# Variants of an antibody Fv against a DUF465 domain-containing protein

The target was a DUF465 domain-containing protein from Sphingomonadales.

Target sequence: MSELGHDLHALFPAQREILHALKLESAHYRFLADRHHELAQQISRIEGGLDAASDDRLEDLKKQRLTLLDEVAEMIADRQDV

Starting Fv, numbered sequentially along each chain: VH: QVELVQSGAEVKKPGESLKISCKGSGYNFARSSIGWVRQAPGKGLEWMGIIYPRYSLIRYSPSFQGQVTISADKSISTAYLQWSSLKASDTAMYYCARRTTYPYPEPFEYWGQGTLVTVSS VL: DIALTQPASVSGSPGQSITISCTGTSSDVIRLDLISWYQQHPGKAPKLMIYEVSKRPSGVSNRFSGSKSGNTASLTISGLQAEDEADYYCSSYADPLQPLVFGGGTKLTVL

A model of the two together, with the target as the first chain:
């Protein structure tokens, strides 16, 4: 079973079928899923004290992650409208 | 449905400031990125930068970092590109563009009509 | 420097097929599975012709097709017509969350 988008399935549990279809059909979704995972790991390492970062850097990473989640939500909504 | 309408053509002198606009309609402006693309006369497309209005998250091309300011006003669904001091080399067509919402993903399917900026003595 | 490299010009005769290439300077940075192609006629805004390497938006002729191999994406135009004479740009996102990058553009001349 592919691990790509696993954390997104937890964040959008009612939409897993749509996320599965997007994973198969959309290179952009796969990009978003991959980038979300990388950002989540960076944020976790900083918050856990494994990596150093300024408060401004951590805030920027969190905003980037939220932007990716907003884009995933939009892709879900657009697919439901079609 | 989705429209991007840009402010009109500008004729300026070197050293003057300028702020041009791009108004988006027919979609959720705050939750969609708007990019700015420059095209000097007879030249190719150059990506300048992008803004995600909801969080004011801005990214600049390295070539334009510090050269222009990108901003947005969510209350009027408008993105801006501005210069504090224009140069003759800023003479170009400037496009705003938005990522497609269907089929997602990524490419700029919706473009403004362009704003011609002419900077000459 | 992150770049997508295209030939400066290509030409063909009506009815022929031509291919325009787009090569990334580093595959670790350029998302070649997210390549898009734009057509631009003089004085007009660019028009999206191909996205995600090979997908066509609604309303784009099936004479336009896209592919990639290795670090190079290609736009193929079959059955060339006079109205295909335009500038063509490839684009993609850099990886990680880096901004959109355009190729230098290719002028297609239809003889």
């Amino acid at each position: 079973m592919s691990e790509l988008g696993h954390d997104l399935h937890a964040l959008f549990p009612a939409q897993r079928e749509i996320l599965h279809a997007l994973k198969l059909e959309s290179a952009h979704y796969r990009f978003l899923a991959d980038r979300h995972h990388e950002l989540a790991q960076q944020i976790s390492r900083i918050e856990g004290g494994l990596d150093a970062a300024s408060d401004d850097r951590l805030e920027d990473l969190k905003k980037q992650r939220l932007t990716l989640l907003d884009e995933v939500a939009e892709m879900i909504a657009d697919r439901q409208d079609v | 449905q989705v429209e991007l309408v840009q402010s009109g053509a500008e004729v300026k002198k070197p050293g003057e400031s300028l702020k041009i606009s791009c108004k988006g309609s027919g979609y959720n402006f705050a939750r969609s990125s708007i990019g700015w693309v420059r095209q000097a006369p007879g030249k190719g497309l150059e990506w300048m930068g992008i803004i995600y209005p909801r969080y004011s998250l801005i990214r600049y091309s390295p070539s334009f970092q510090g050269q222009v300011t990108i901003s947005a006003d969510k209350s009027i669904s408008t993105a801006y590109l501005q210069w504090s001091s224009l140069k003759a080399s800023d003479t170009a067509m400037y496009y705003c563009a938005r990522r497609t919402t269907y089929p997602y993903p990524e490419p700029f399917e919706y473009w403004g009509q362009g704003t011609l900026v002419t900077v000459s003595s | 420097d992150i770049a997508l490299t295209q030939p400066a010009s290509v030409s063909g005769s009506p009815g022929q097929s031509i291919t325009i290439s787009c090569t990334g300077t580093s595959s670790d940075v350029i998302r070649l599975d997210l390549i898009s192609w734009y057509q631009q006629h003089p004085g007009k805004a660019p028009k999206l012709m191909i996205y995600e390497v090979s997908k066509r938006p609604s309303g784009v002729s099936n004479r336009f097709s896209g592919s990639k191999s290795g670090n190079t994406a290609s736009l193929t135009i079959s059955g060339l017509q006079a109205e295909d004479e335009a500038d063509y740009y490839c684009s993609s996102y850099a990886d990680p969350l880096q901004p959109l990058v355009f190729g230098g553009g290719t002028k297609l001349t239809v003889l």

All structures and effects on binding reported here were computed, and none was measured experimentally.

1. Heavy-chain Y55A with light-chain D33E scored below the starting design, the initial baseline. Y55 had lain against target K63, L66, T67 and D70, hydrogen-bonding to the last, while D33 had touched target A27. The variant could not be placed reliably, but losing the tyrosine's ring and hydroxyl was a plausible cost.

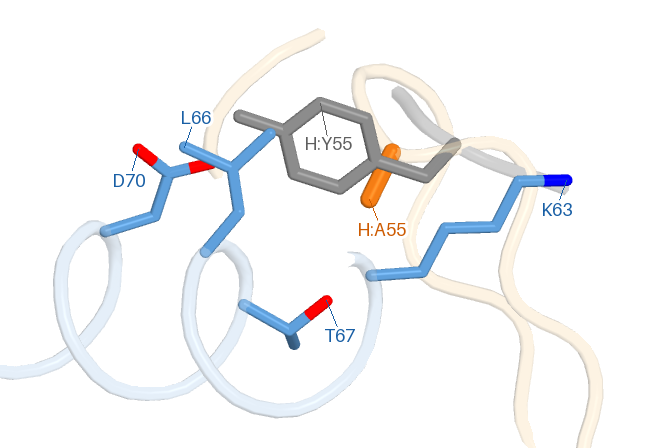
Heavy-chain Y55A beside target K63, L66, T67 and D70, with the old side chain gray, the new one orange and target residues blue. These views use one predicted model apiece and draw its polar contacts as dashes; a bond that most other predictions lack is treated as absent in the text.

2. Light-chain E52M and Y93T were predicted to weaken binding greatly. E52 had rested against target A27 and hydrogen-bonded to its backbone, whereas Y93 had only grazed target H28. Methionine is poorly suited to such a bond, although the modelled complex was too uncertain to confirm this explanation.

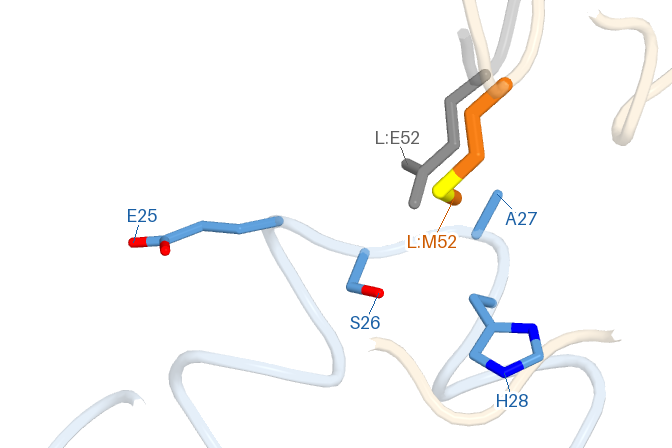
Light-chain E52M laid onto the earlier design's pose, with target E25, S26, A27 and H28.

3. With light-chain R31Y and L34Y, predicted binding was reduced. Position 31 lost its hold on target F31. L34 had spanned target A27, H28 and F31, but its replacement met only F31, suggesting that the larger ring fitted this patch less well.

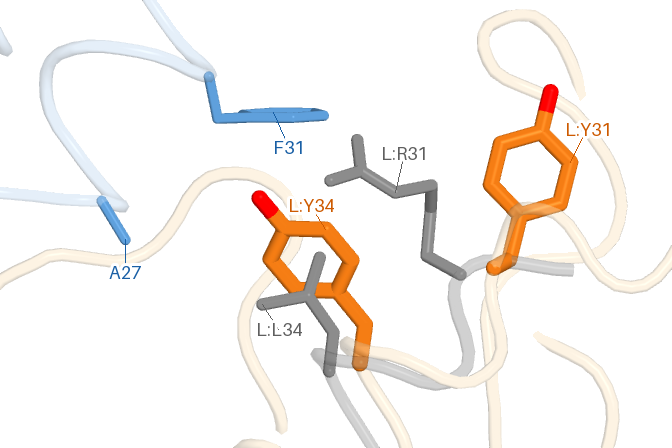
Light-chain L34Y and R31Y near target A27 and F31, with the old binder laid onto the new pose.

4. Heavy-chain E109G improved predicted binding and became the baseline. Neither residue at this CDR-H3 position made a steady target contact, but heavy-chain T101 now met target E71, and light-chain Y93 settled against target H28. The effect was presumably indirect, through a more flexible loop or the removal of negative charge from a binder facing an acidic helix.

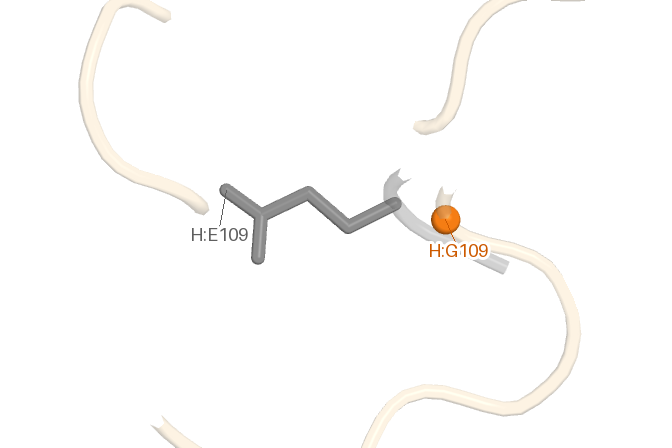
Heavy-chain E109G, with no target residue close enough to be drawn.

5. The variant carrying heavy-chain R59Q and light-chain L34I scored below the new baseline. Neutral glutamine gave up the arginine's salt bridge to target D60 and barely reached target Q64. Isoleucine, which branches closer to the backbone than leucine, kept target A27 and F31 but lost H28. Heavy-chain Y52 and T101 also parted from target D70 and E71, respectively.

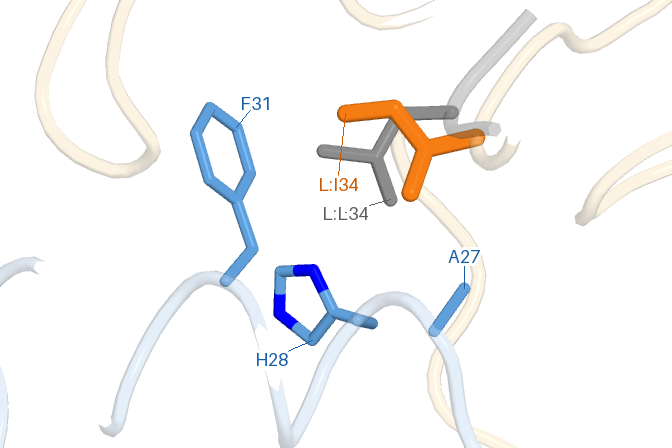
Light-chain L34I with target A27, H28 and F31.

6. Pairing heavy-chain R59L with light-chain R31G reduced predicted binding. The arginines had formed salt bridges to target D60 and D34 and leaned on target Q64 and F31, respectively. Neither replacement made steady contact, consistent with a need for long, positive side chains. The heavy-chain Y52 and T101 contacts lost in variant 5 disappeared here too.

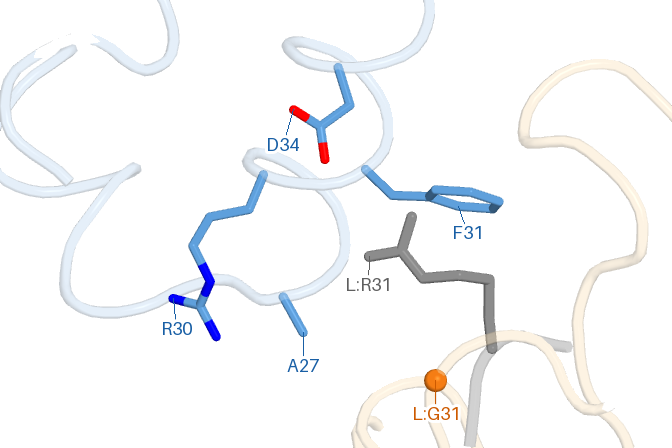
Light-chain R31G with target A27, R30, F31 and D34.

7. Light-chain E52Y alone was predicted to weaken binding. In the baseline, this CDR-L2 glutamate hydrogen-bonded to target S26 and the backbone of A27 and H28, where a loop enters a helix. Tyrosine merely lay against H28, which lost its contacts with heavy-chain P105 and light-chain L34. A carboxylate suits the exposed amides at the start of a helix, and the ring probably could not fill that role.

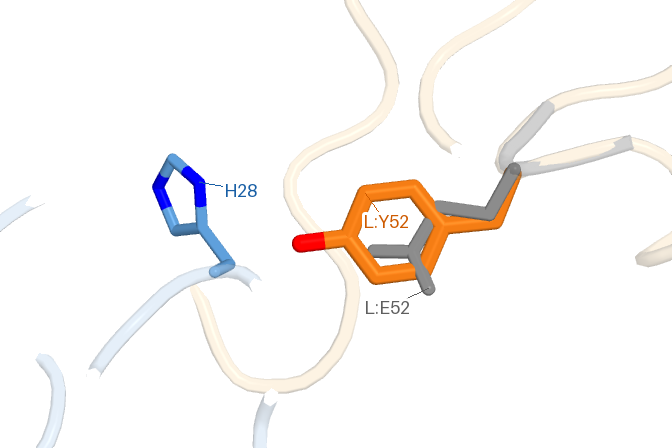
Light-chain E52Y near target H28, with the old binder laid onto the new pose.

8. Heavy-chain P105R with light-chain R31K left predicted binding essentially unchanged, and the baseline was retained. Position 105 kept target M75 but exchanged its contact with H28 for a salt bridge to target D78. The lysine stayed against target F31 without bridging to D34. Gains and losses may have cancelled.

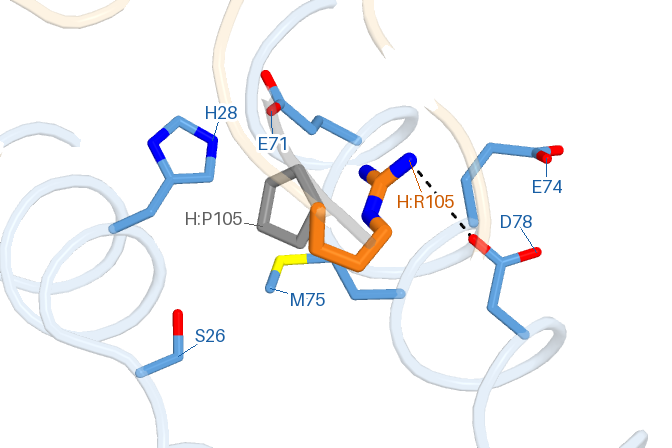
Heavy-chain P105R with target S26, H28, E71, E74, M75 and D78.

9. Heavy-chain Y52A and P107N together scored far below the baseline. Y52 had contacted target T67 and D70 and hydrogen-bonded to the latter, whereas alanine scarcely reached T67. The salt bridge from heavy-chain R99 to target E71 also vanished. Position 107 had no steady contact in either form, but replacing its proline may have altered CDR-H3.

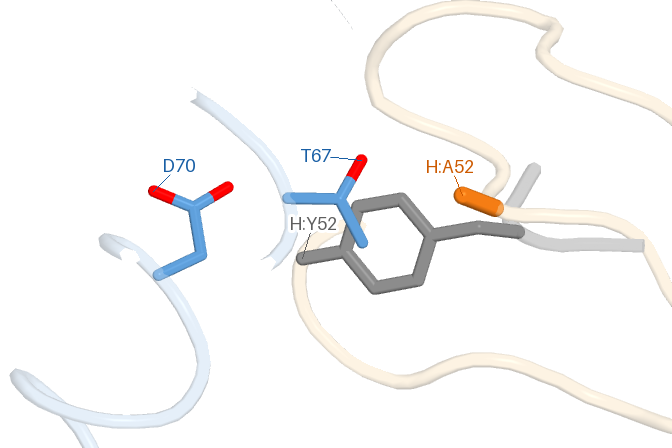
Heavy-chain Y52A with target T67 and D70.

10. Predicted binding was sharply reduced by light-chain Y93D and P96Y, both in CDR-L3. Position 93 lost target H28 and F31. The tyrosine at 96, where proline had only brushed target R35, met target F31, L32 and L68 and hydrogen-bonded to E71. These added contacts did not account for the result; placing aspartate near a partly hydrophobic patch was one possible penalty.

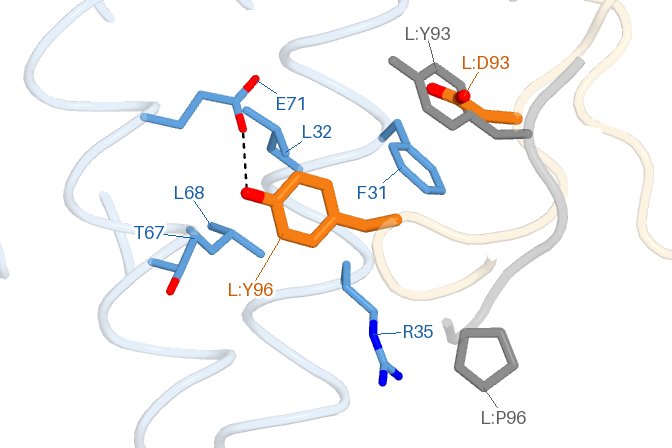
Light-chain P96Y and Y93D near target F31, L32, R35, T67, L68 and E71, with the old binder laid onto the new pose.

11. Heavy-chain R31K combined with light-chain D95I was predicted to weaken binding. The arginine had skimmed target D70 and E74, and lysine skimmed only D70. Isoleucine removed a salt bridge to target R35, which may have mattered more than relieving the aspartate's proximity to the like-charged target E38.

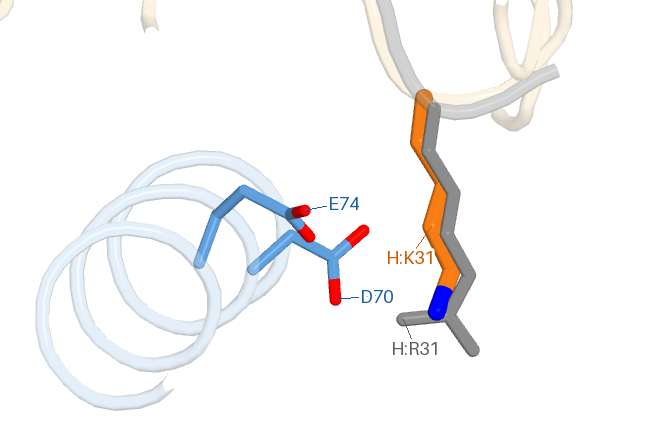
Heavy-chain R31K with target D70 and E74.

12. Light-chain R31M and L34Y scored far below the baseline. Methionine could not keep the salt bridge to target D34 and hardly touched target F31. Tyrosine retained target A27 and F31 but, as in variant 3, missed H28. Light-chain E52 also lost its bond to target S26, so the disturbance appeared to spread beyond CDR-L1.

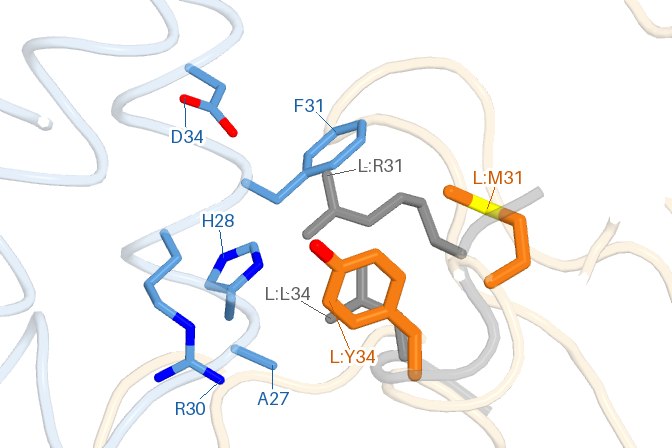
Light-chain L34Y and R31M with target A27, H28, R30, F31 and D34.

13. With heavy-chain P103Q and light-chain D33S, predicted binding was greatly reduced. Serine lost the contact with target A27, and neither residue at 103 engaged the target steadily. These small direct changes explained little. Light-chain R31 also left target F31, and light-chain E52 lost its bond to target S26, suggesting a wider shift.

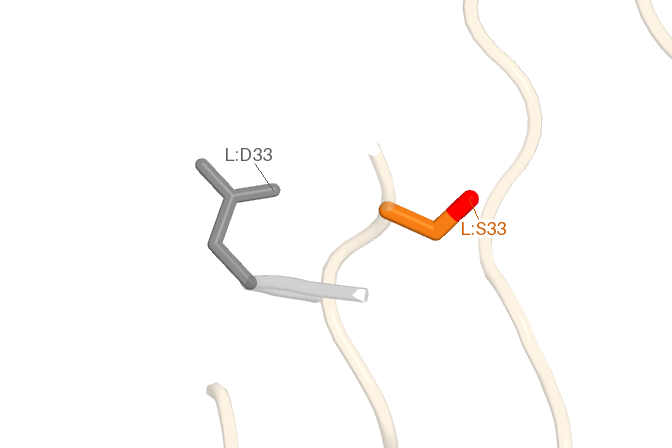
Light-chain D33S, with the old binder laid onto the new pose and no target residue close enough to be drawn.

14. Heavy-chain E106G with light-chain Y93S was predicted to strengthen binding, and both joined heavy-chain E109G in the baseline. E106 had made no steady contact, and glycine only grazed target H28. Serine gave up the tyrosine's contact with H28 and barely reached target F31. The contacts did not explain the gain. Removing another acidic side chain from CDR-H3 may have helped, but neither mutation was tested alone.

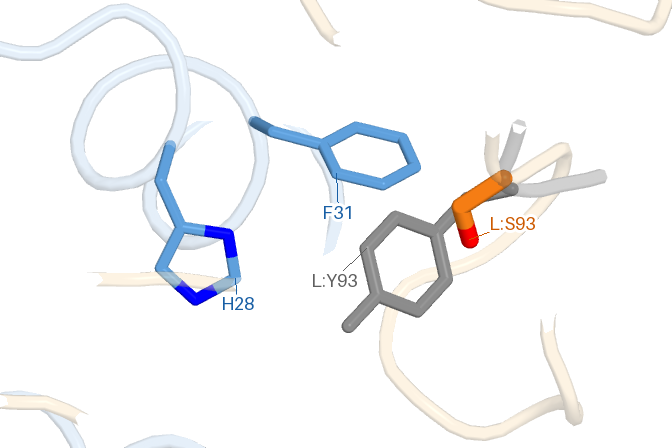
Light-chain Y93S with target H28 and F31.

15. Heavy-chain Y52H with light-chain L34S scored far below this baseline. Histidine preserved the contacts with target T67 and D70, including the hydrogen bond, although heavy-chain R54 no longer lay against D70. Serine lost target H28 and F31 and only brushed A27, making the missing hydrophobic side chain the likelier, though unproven, cause.

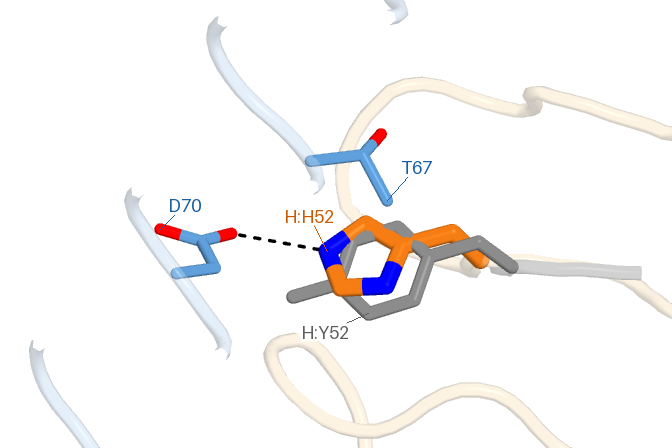
Heavy-chain Y52H with target T67 and D70.

16. On its own, light-chain R31F reduced predicted binding. Phenylalanine kept neither the contact with target F31 nor the salt bridge to target D34. New contacts from light-chain I30 to target F31 and light-chain D95 to target R35 evidently did not compensate. Arginine probably suited this site because it offers both an aliphatic stem and a charged tip.

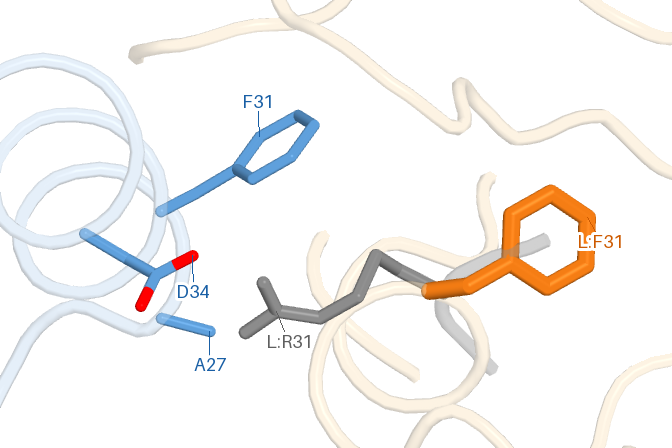
Light-chain R31F with target A27, F31 and D34.

17. Heavy-chain P105R, this time alone, was predicted to weaken binding severely. Proline had sat against target H28 and M75, and no dependable arrangement emerged for arginine. The same mutation had been tolerated in variant 8, alongside light-chain R31K and before heavy-chain E106G and light-chain Y93S, so its effect seemed to depend on its surroundings.

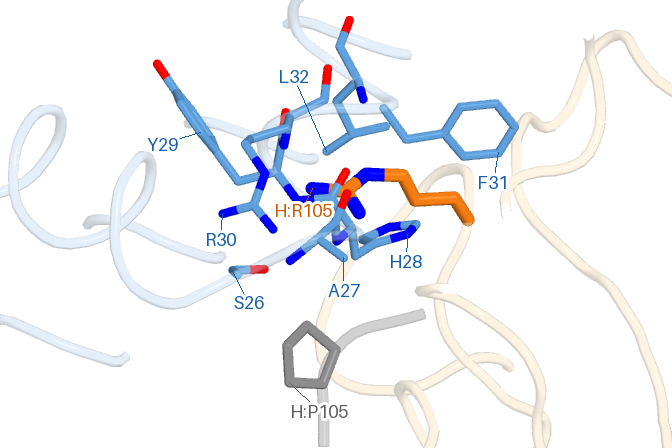
Heavy-chain P105R laid onto the earlier design's pose, with target S26, A27, H28, Y29, R30, F31 and L32.

The best design was variant 14, carrying heavy-chain E106G and E109G and light-chain Y93S. It scored far above the starting design, and its interface was predicted with moderate confidence.

Final sequence: VH: QVELVQSGAEVKKPGESLKISCKGSGYNFARSSIGWVRQAPGKGLEWMGIIYPRYSLIRYSPSFQGQVTISADKSISTAYLQWSSLKASDTAMYYCARRTTYPYPGPFGYWGQGTLVTVSS VL: DIALTQPASVSGSPGQSITISCTGTSSDVIRLDLISWYQQHPGKAPKLMIYEVSKRPSGVSNRFSGSKSGNTASLTISGLQAEDEADYYCSSSADPLQPLVFGGGTKLTVL

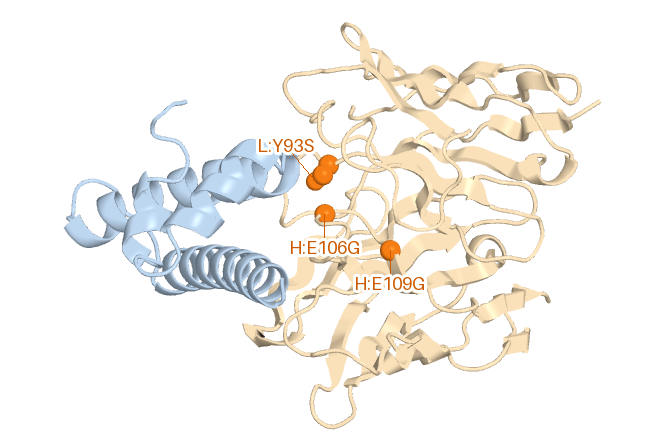
The final complex, with the target pale blue, the binder pale orange and side chains that differ from the start as orange spheres.

Along the target helix spanning D60 to D78, the predictions favored hydrogen-bonding aromatic residues and positive charges. Heavy-chain Y52 and Y55 covered target T67 and bonded to D70, while heavy-chain R31 and R54 formed salt bridges to that same aspartate, and heavy-chain R59 to target D60. In heavy-chain CDR-H3, the favored combination was proline at 105, against target H28 and M75, with glycine replacing glutamate at 109 and, alongside light-chain S93, at 106.

On the light chain, the predictions favored leucine at 34 for target A27, H28 and F31, arginine at 31 for target F31 and D34, and glutamate at 52 for target S26 and the adjoining backbone. Light-chain D95 paired with target R35, while the nonpolar light-chain P96 and L97 covered the patch around target L68. The predictions argued against aromatic replacements at light-chain 31 and 52. With less certainty, because those mutations came in pairs, they also disfavored truncating the heavy-chain tyrosines at 52 and 55, reshaping light-chain L34, and removing the charge from heavy-chain R59 or light-chain D95.